Side-chain substitutions in an antibody against a DUF6471 protein

A glutamate on a helix of the target, a DUF6471 domain-containing protein from Pseudomonadota, lay surrounded by the heavy-chain loops of an antibody Fv. Aromatic rings pressed against it, and a threonine held it with hydrogen bonds. None of the antibodies described here was made or assayed, so all structures and binding outcomes are computed predictions.

The target sequence: MTGIEWSERAKALLKAELKRRNVGYRELAEKLTAMGIPETERNIANKISRGGFTAAFLLQCLSAIDCHTLRLSDG

The starting antibody: VH: QVQLVQSGAEVKKPGSSVKVSCKASGYTFDDYYMHWVRQAPGQGLEWMGIIFIYTGLTYYNQRFKGRVTITADESTSTAYMELSSLRSEDTAVYYCARGDTGDLSLDYWGQGTLVTVSS VL: DIVMTQTPLSLSVTPGQPASISCRSSQSLLNFAGDTYLHWYLQKPGQSPQLLIYKVSNRFSGVPDRFSGSGSGTDFTLKISRVEAEDVGVYYCMQLTGMPPTFGQGTKLEIK

Structure prediction before any mutation:
């Protein structure tokens, strides 16, 4: 699997967790900023669209939406 | 027209609390943030905290050590800032300011509310 | 906290002459997404602050084109090409790239 394919999987995982919790990018930006990580809806949309965001960004987003586990495999 | 109208001046005793209101008009209230900023006489501007109206989340400047509470009432388009355990050094003009969600600027400000803390 | 340092703290200018105010941050204001949330405000005597410039160089609605902002990283400048009597007051830079937001200490502009 290429680096691009891994980036698309990371993007898909984050988007799925956001959708499951009905959290839009505006709400995510507010949650991150309230944690002391200033963000805007536009910046989040750009980061997620690229799919090459850092592991730190992913962890910050998952923390902001109270996602404590991430399943990397299925049966 | 965007307008932020604050409650009137207050004189308070040390140890008491004050709650300043900021009524917004001319825009959709939950499309923006609301900041609170104060200015002691002859001094610069000091950021106190923010409320994200849409989610109701808040972030406070740690310098106030939990003495600040910011709330909003969407039905009246009004934000509130409460400062407890008042001290003489809390004498200042308190401003509300609207926060743009795209550029994070404080684009429109209230007229200010003078709070005087004296024994 | 990000410390914002303005120079000069006081400025006396002949009407029609240029003015320049510097703002330096204790760390870079460029965020991961390539944005810099550095804003400039003017507080005229007896008034609330008003937004002049947002995100380094963008003039807010109604702000005359004699006001311009520039800079990057840690060094930012507000320029007034021709100072007018209505420009008197205290100028503040503000950053919101890091939490908590912080202001510079202010630059008082007076007419000579």
């Amino acid at each position: 699997m290429t680096g691009i394919e891994w980036s698309e999987r990371a993007k898909a995982l984050l988007k799925a967790e956001l959708k499951r919790r009905n959290v839009g990018y505006r709400e995510l930006a507010e949650k991150l900023t309230a944690m002391g990580i200033p963000e805007t809806e536009r910046n989040i949309a750009n980061k997620i669209s690229r799919g090459g965001f850092t592991a730190a960004f992913l962890l910050q987003c998952l923390s902001a939406i109270d996602c404590h586990t991430l399943r990397l495999s299925d049966g | 027209q965007v307008q932020l109208v604050q409650s009137g001046a207050e004189v308070k005793k040390p140890g008491s609390s004050v709650k300043v209101s900021c009524k917004a008009s001319g825009y959709t209230f939950d499309d923006y943030y609301m900041h609170w900023v104060r200015q002691a006489p002859g001094q610069g501007l000091e950021w106190m905290g923010i409320i994200f109206i849409y989610t109701g989340l808040t972030y406070y400047n740690q310098r106030f050590k939990g003495r600040v509470t910011i709330t909003a009432d969407e039905s009246t388009s009004t934000a509130y800032m409460e400062l407890s355990s008042l001290r003489s050094e809390d004498t200042a003009v308190y401003y509300c300011a609207r926060g743009d969600t795209g550029d994070l600027s404080l684009d429109y400000w209230g007229q200010g509310t003078l709070v005087t803390v004296s024994s | 906290d990000i410390v914002m340092t303005q120079t000069p703290l006081s400025l006396s200018v002949t009407p029609g002459q240029p003015a320049s105010i510097s703002c330096r941050s204790s760390q870079s204001l460029l965020n991961f997404a390539g944005d810099t949330y550095l804003h400039w405000y003017l507080q005229k005597p007896g008034q609330s602050p008003q937004l002049l410039i947002y995100k380094v160089s963008n003039r807010f609605s109604g702000v005359p084109d004699r006001f311009s902002g520039s800079g990057s990283g840690t060094d930012f400048t507000l320029k007034i090409s021709r100072v007018e009597a209505e420009d008197v007051g205290v100028y503040y830079c503000m950053q919101l790239t890091g939490m908590p937001p912080t202001f510079g200490q202010g630059t008082k502009l007076e007419i000579k």

HC and LC mark residues of the antibody's heavy and light chains, numbered sequentially along each chain. The glutamate was target Glu30. Around it stood HC Tyr33 from CDR-H1 and HC Phe52, Tyr54 and Thr55 from CDR-H2, while HC Asp30 and Asp31 engaged target Arg26 one helical turn away. The light chain reached target Pro38 in a loop and target Asn43 and Lys47 in the following helix. Each trial altered the working design, meaning the best antibody up to that point, and was compared with it.

Trial 1 changed HC Leu57 to Asn in CDR-H2. According to the prediction, this variant bound the target less well than the working design. The leucine had rested against target Lys31 and Ala34, and with asparagine the antibody could not be placed reliably on the target. A lysine's hydrocarbon stem and an alanine's methyl group offer a nonpolar surface, which a polar amide probably suited poorly. Leucine was retained.

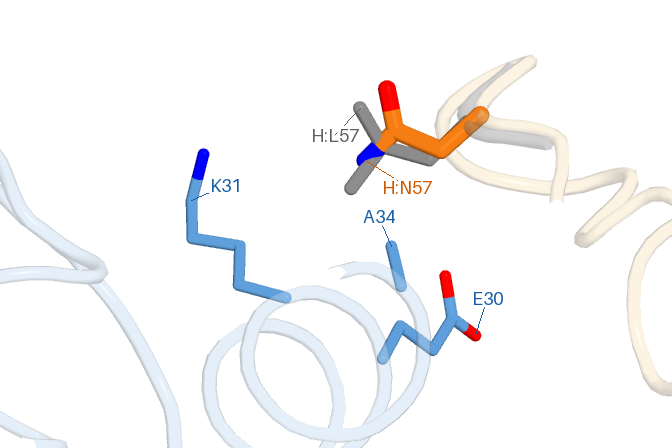
HC Leu57 to Asn, with the old side chain in gray, the new one in orange, and target Glu30, Lys31 and Ala34 in blue. The close-ups each come from a single predicted structure, whose polar contacts are dashed; a bond that most other predictions lack is treated as absent in the text.

Trial 2 combined HC Leu57 to Tyr, HC Tyr59 to Leu and LC Tyr37 to Val. The computed verdict was an impaired binder, and the set was dropped. Beforehand, HC Leu57 had covered target Lys31 and Ala34, HC Tyr59 had lain against target Ala34 and Gly36, and LC Tyr37 had hydrogen-bonded to target Asn43. Valine's side chain cannot form such a bond, but the variant's binding geometry was uncertain, and the loss could not be assigned to any single substitution.

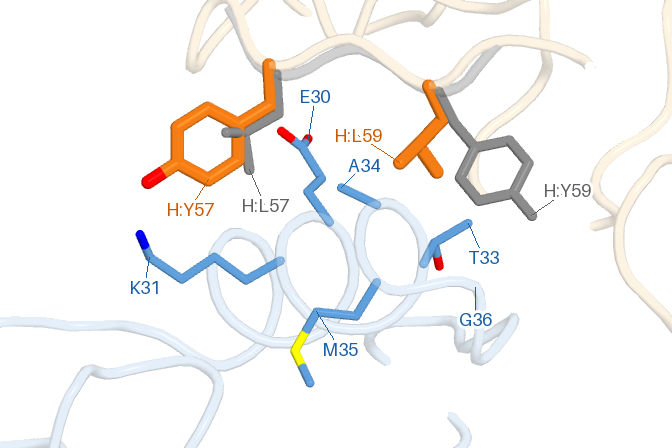
HC Leu57 to Tyr and HC Tyr59 to Leu, overlaid on the earlier design's pose near target Lys31, Ala34 and Gly36.

Trial 3 took HC Phe52 to Leu in CDR-H2. Swapped into the working design, it greatly boosted predicted binding. Leucine met the same target residues as the ring had, Glu30, Thr33 and Ala34, and elsewhere LC Leu96 came to rest against target Pro38. The smaller side chain may have filled this spot with less crowding, letting the light chain settle closer as well. HC Leu52 was carried forward.

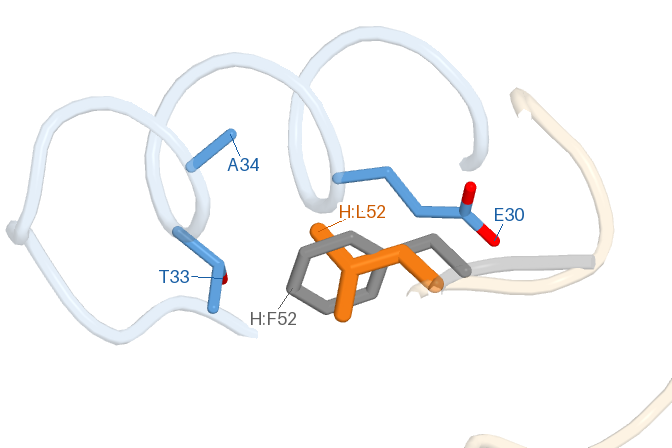
HC Phe52 to Leu beside target Glu30, Thr33 and Ala34.

Trial 4 changed HC Tyr54 to Trp in the same loop. The variant was predicted to bind far worse than the working design. Tyrosine had lain across target Arg26 and Glu30. Tryptophan kept those contacts and reached target Glu27 too, but HC Thr55 lost its own packing against Glu27. The larger ring seemed to gain its contact at a neighbour's expense, although that exchange alone hardly explained so large a drop. Tyrosine stayed.

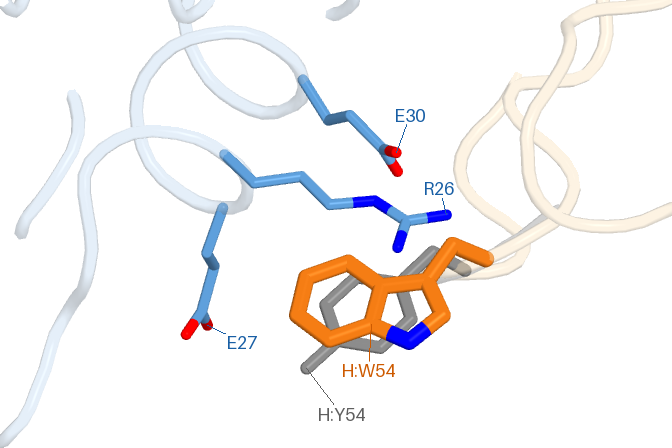
HC Tyr54 to Trp with target Arg26, Glu27 and Glu30.

Trial 5 changed HC Tyr33 to Asn in CDR-H1. The modelled result was a weaker binder, which was set aside. The tyrosine had pressed against target Glu30, whereas asparagine only grazed it. Both side chains can form hydrogen bonds, so the likelier loss was the reach and broad surface of the ring.

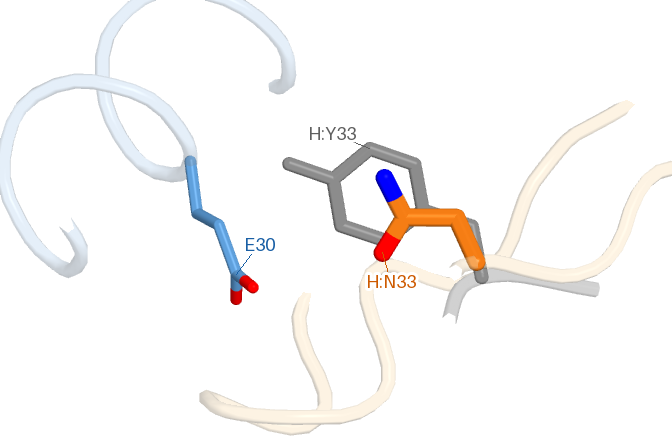
HC Tyr33 to Asn next to target Glu30.

Trial 6 changed HC Leu57 to Phe. Placed in the working design, this substitution severely impaired predicted binding and was not kept. Leucine's fit against target Lys31 and Ala34 gave way to a complex with no dependable arrangement. Since phenylalanine is also hydrophobic, a nonpolar side chain was apparently not enough here, and the rigid ring may have been too bulky.

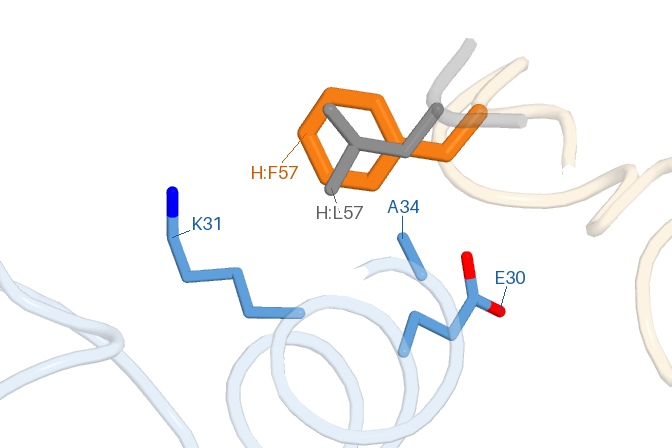
HC Leu57 to Phe near target Glu30, Lys31 and Ala34.

Trial 7 changed HC Leu57 to Asp. By the prediction, the variant bound far more weakly than the working design. Aspartate might look like a partner for target Lys31, but no trustworthy structure emerged to support such a pairing. It probably gave up leucine's nonpolar contact with target Lys31 and Ala34 while bringing a negative charge near target Glu30. Leucine again remained.

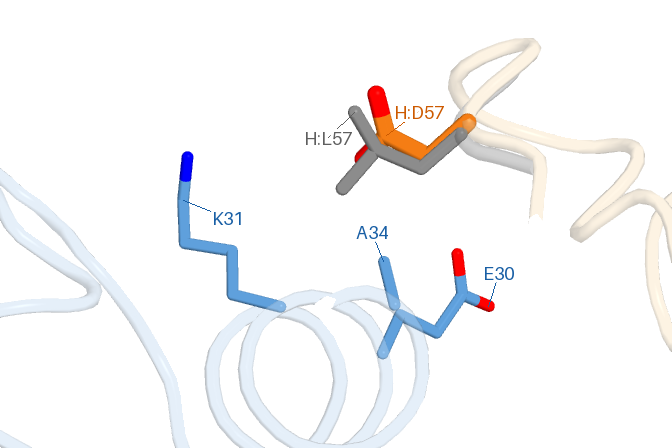
HC Leu57 to Asp, overlaid on the earlier design's pose with target Glu30, Lys31 and Ala34.

Trial 8 changed HC Leu52 to Tyr. The predicted verdict was a much poorer binder, and the working design stood. Leucine had nestled against target Glu30, Thr33 and Ala34, while the tyrosine variant could not be positioned with any certainty. Together with the earlier phenylalanine, this suggested that the spot had too little room for an aromatic ring to sit comfortably.

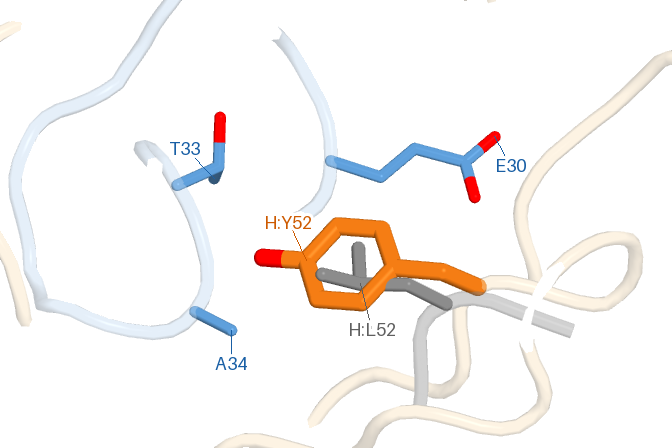
HC Leu52 to Tyr beside target Glu30, Thr33 and Ala34.

Trial 9 combined HC Tyr33 to Pro, HC Thr101 to Ile and LC Leu96 to Phe. Introduced together, they reduced computed binding, and none was kept. Proline had no lasting contact with the target where tyrosine had leaned on Glu30. In CDR-H3, isoleucine brushed target Thr40 and Glu41, much as threonine had brushed Thr40, and in CDR-L3 phenylalanine took over leucine's contact with target Pro38. HC Tyr54 gained packing against target Glu27, and HC Leu104 against target Pro38, but the backbone hydrogen bond between HC Asp30 and target Arg26 disappeared. Proline may have disturbed CDR-H1, though its effect was not isolated.

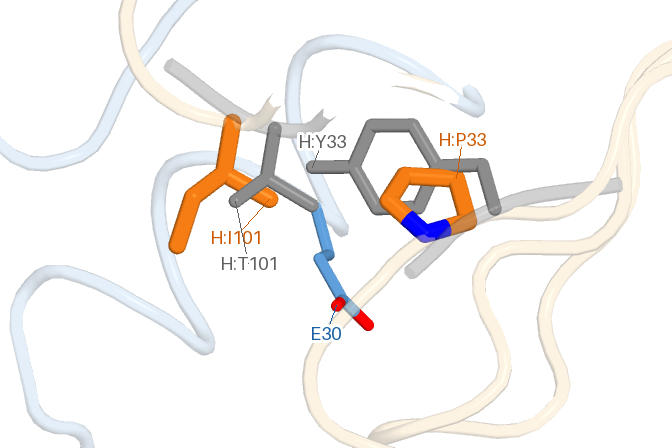
HC Thr101 to Ile and HC Tyr33 to Pro with target Glu30.

Trial 10 changed HC Tyr54 to Glu. According to the prediction, this variant bound far worse than the working design, so it was discarded. The ring had spanned target Arg26 and Glu30, and without it the binding geometry was unresolved. Glutamate could in principle pair with the arginine, but lost ring packing and repulsion from target Glu27 and Glu30 plausibly outweighed any attraction.

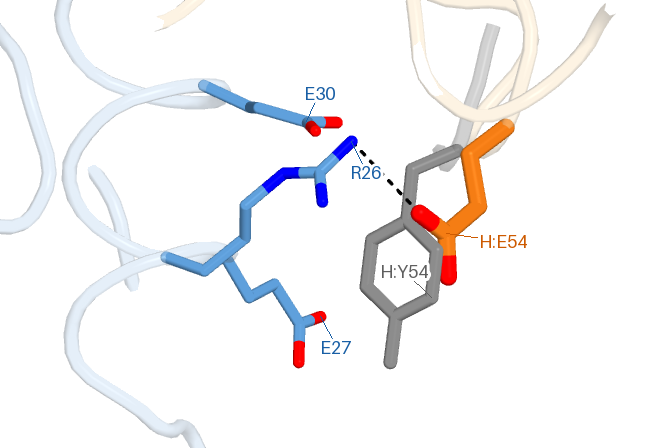
HC Tyr54 to Glu near target Arg26, Glu27 and Glu30.

Trial 11 changed LC Phe32 to Glu in CDR-L1. The computed verdict was an improved binder. Although the phenylalanine had lain against target Lys47 and Thr54 in the starting complex, it only skimmed Lys47 in the working design. Glutamate made similarly faint contact with Lys47 and Thr54, so direct contacts did not explain the gain. Trading an underused hydrophobic ring for a negative charge near a lysine may have helped. LC Glu32 joined the working design.

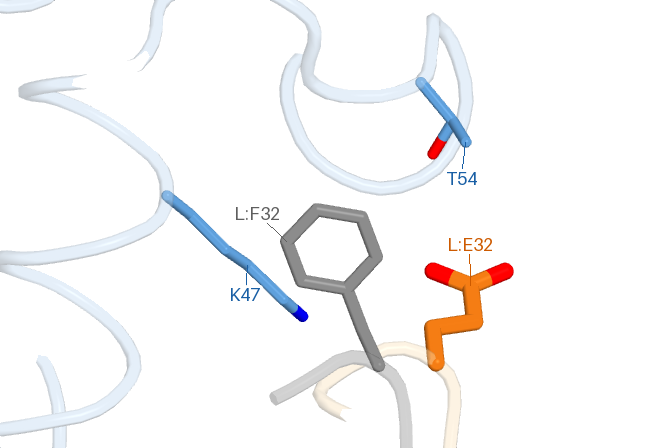
LC Phe32 to Glu with target Lys47 and Thr54.

Trial 12 combined HC Thr101 to Arg, HC Gly102 to Glu and LC Ala33 to Asp. Swapped into the working design, the set strengthened predicted binding. In CDR-H3, where threonine had hardly reached target Thr40, HC Arg101 formed a salt bridge with target Glu41 and lay against target Arg26 despite their shared positive charge. HC Glu102, like the glycine before it, only grazed target Thr40. In CDR-L1, LC Asp33 preserved alanine's contact with target Asn43 and added a salt bridge to target Lys47, although both it and LC Glu32 now sat near the negative charge of target Glu39. The new salt bridges presumably outweighed the repulsions, but no substitution could be credited alone. All three were carried forward.

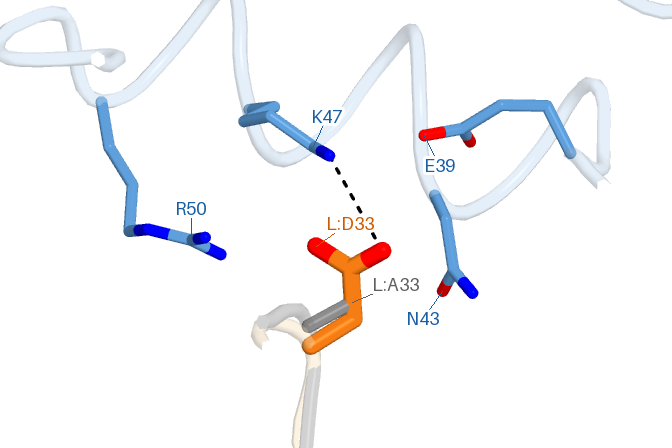
LC Ala33 to Asp among target Glu39, Asn43, Lys47 and Arg50.

Trial 13 changed LC Gly98 to Ala in CDR-L3. The variant was predicted to bind about as well as the working design. Glycine had made no consistent contact with the target, and the added methyl group came only to the edge of target Pro38, apparently too little to help or hinder. Glycine was retained.

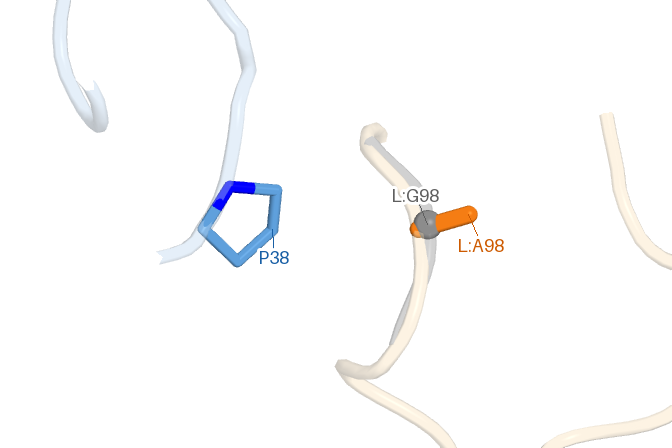
LC Gly98 to Ala beside target Pro38.

Trial 14 changed HC Tyr54 to Phe. The modelled verdict was a roughly equivalent binder, and tyrosine stayed. Phenylalanine covered target Arg26 and Glu30 just as tyrosine had, which implied that the hydroxyl contributed little. Read alongside the tryptophan and glutamate variants, this pointed to a single six-membered ring as the useful feature.

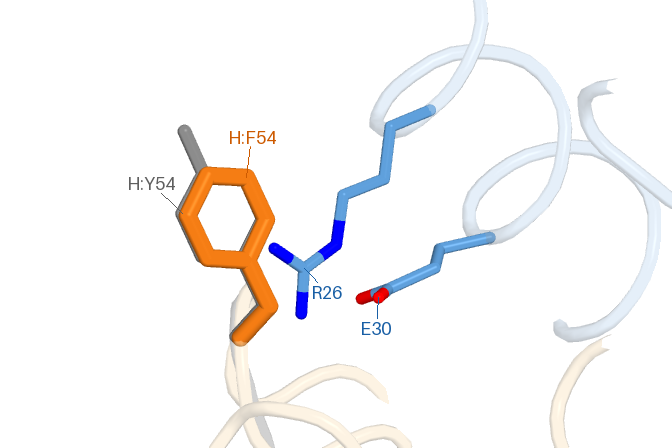
HC Tyr54 to Phe with target Arg26 and Glu30.

Trial 15 changed HC Leu52 to Ile. Placed in the working design, it weakened predicted binding and was not kept. Isoleucine still met target Glu30 and Thr33 but lost leucine's contact with Ala34. Nearby, HC Thr55 lost both its packing against target Glu27 and its hydrogen bonds to target Glu30. Isoleucine matches leucine in size but branches closer to the backbone, and that difference may have shifted CDR-H2 on the helix.

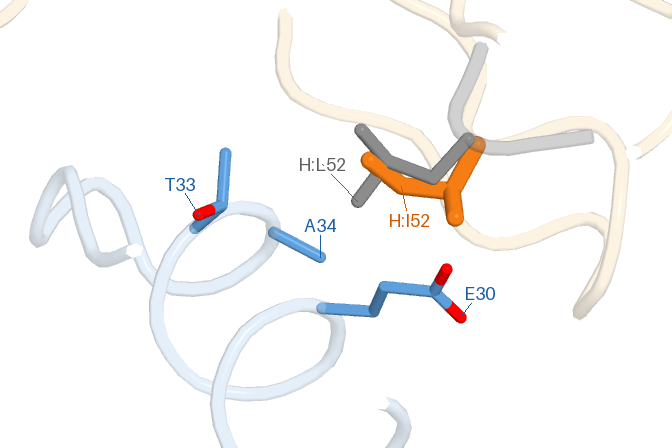
HC Leu52 to Ile beside target Glu30, Thr33 and Ala34.

The best design overall was the one from trial 12. It carried HC Phe52 to Leu, HC Thr101 to Arg, HC Gly102 to Glu, LC Phe32 to Glu and LC Ala33 to Asp, and was predicted to bind far better than the starting antibody. Its interface was modelled with confidence, and in it LC Glu32 had joined LC Asp33 in forming a salt bridge to target Lys47.

The final antibody: VH: QVQLVQSGAEVKKPGSSVKVSCKASGYTFDDYYMHWVRQAPGQGLEWMGIILIYTGLTYYNQRFKGRVTITADESTSTAYMELSSLRSEDTAVYYCARGDREDLSLDYWGQGTLVTVSS VL: DIVMTQTPLSLSVTPGQPASISCRSSQSLLNEDGDTYLHWYLQKPGQSPQLLIYKVSNRFSGVPDRFSGSGSGTDFTLKISRVEAEDVGVYYCMQLTGMPPTFGQGTKLEIK

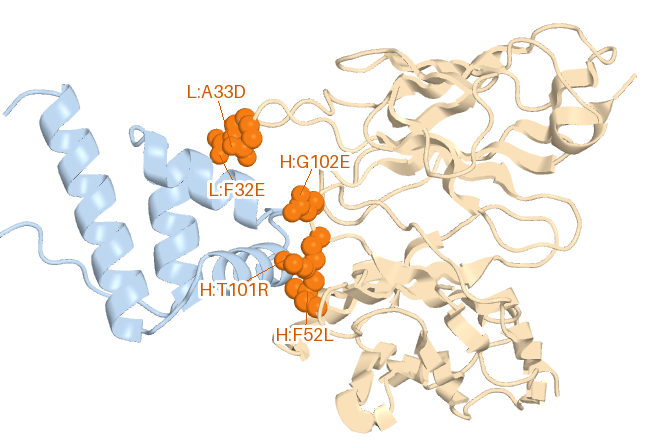
The whole final complex, with the target in pale blue, the antibody in pale orange, and the side chains that differ from the start as orange spheres.

Against this target, the predictions favored a close fit to the helix running through Arg26, Glu30 and Ala34. That meant leucine at HC 52 and HC 57, tyrosine or phenylalanine at HC 54, and tyrosine at HC 33. The best design also preserved the hydrogen bonds from HC Thr55 to target Glu30, the hold of HC Asp30 and Asp31 on target Arg26, and the hydrogen bonds from LC Asp35 and Tyr37 to target Asn43. HC Tyr59, HC Leu104, LC Leu96 and LC Met99 supplied largely nonpolar cover for the target loop from Gly36 to Thr40, though none of these supporting positions was varied alone.

Around that core, the predictions favored complementary charge: an acidic side chain at LC 32 near target Lys47 and, as part of a combined change, an aspartate at LC 33 and an arginine at HC 101 facing target Lys47 and Glu41, respectively. They disfavored aromatic rings or isoleucine at HC 52, aromatic or small polar residues at HC 57, tryptophan or glutamate at HC 54, and loss of the ring at HC 33. An acid was predicted to help where it replaced a loosely engaged side chain, and to do great harm where it replaced one fitted against the helix, even with a positive target residue close by.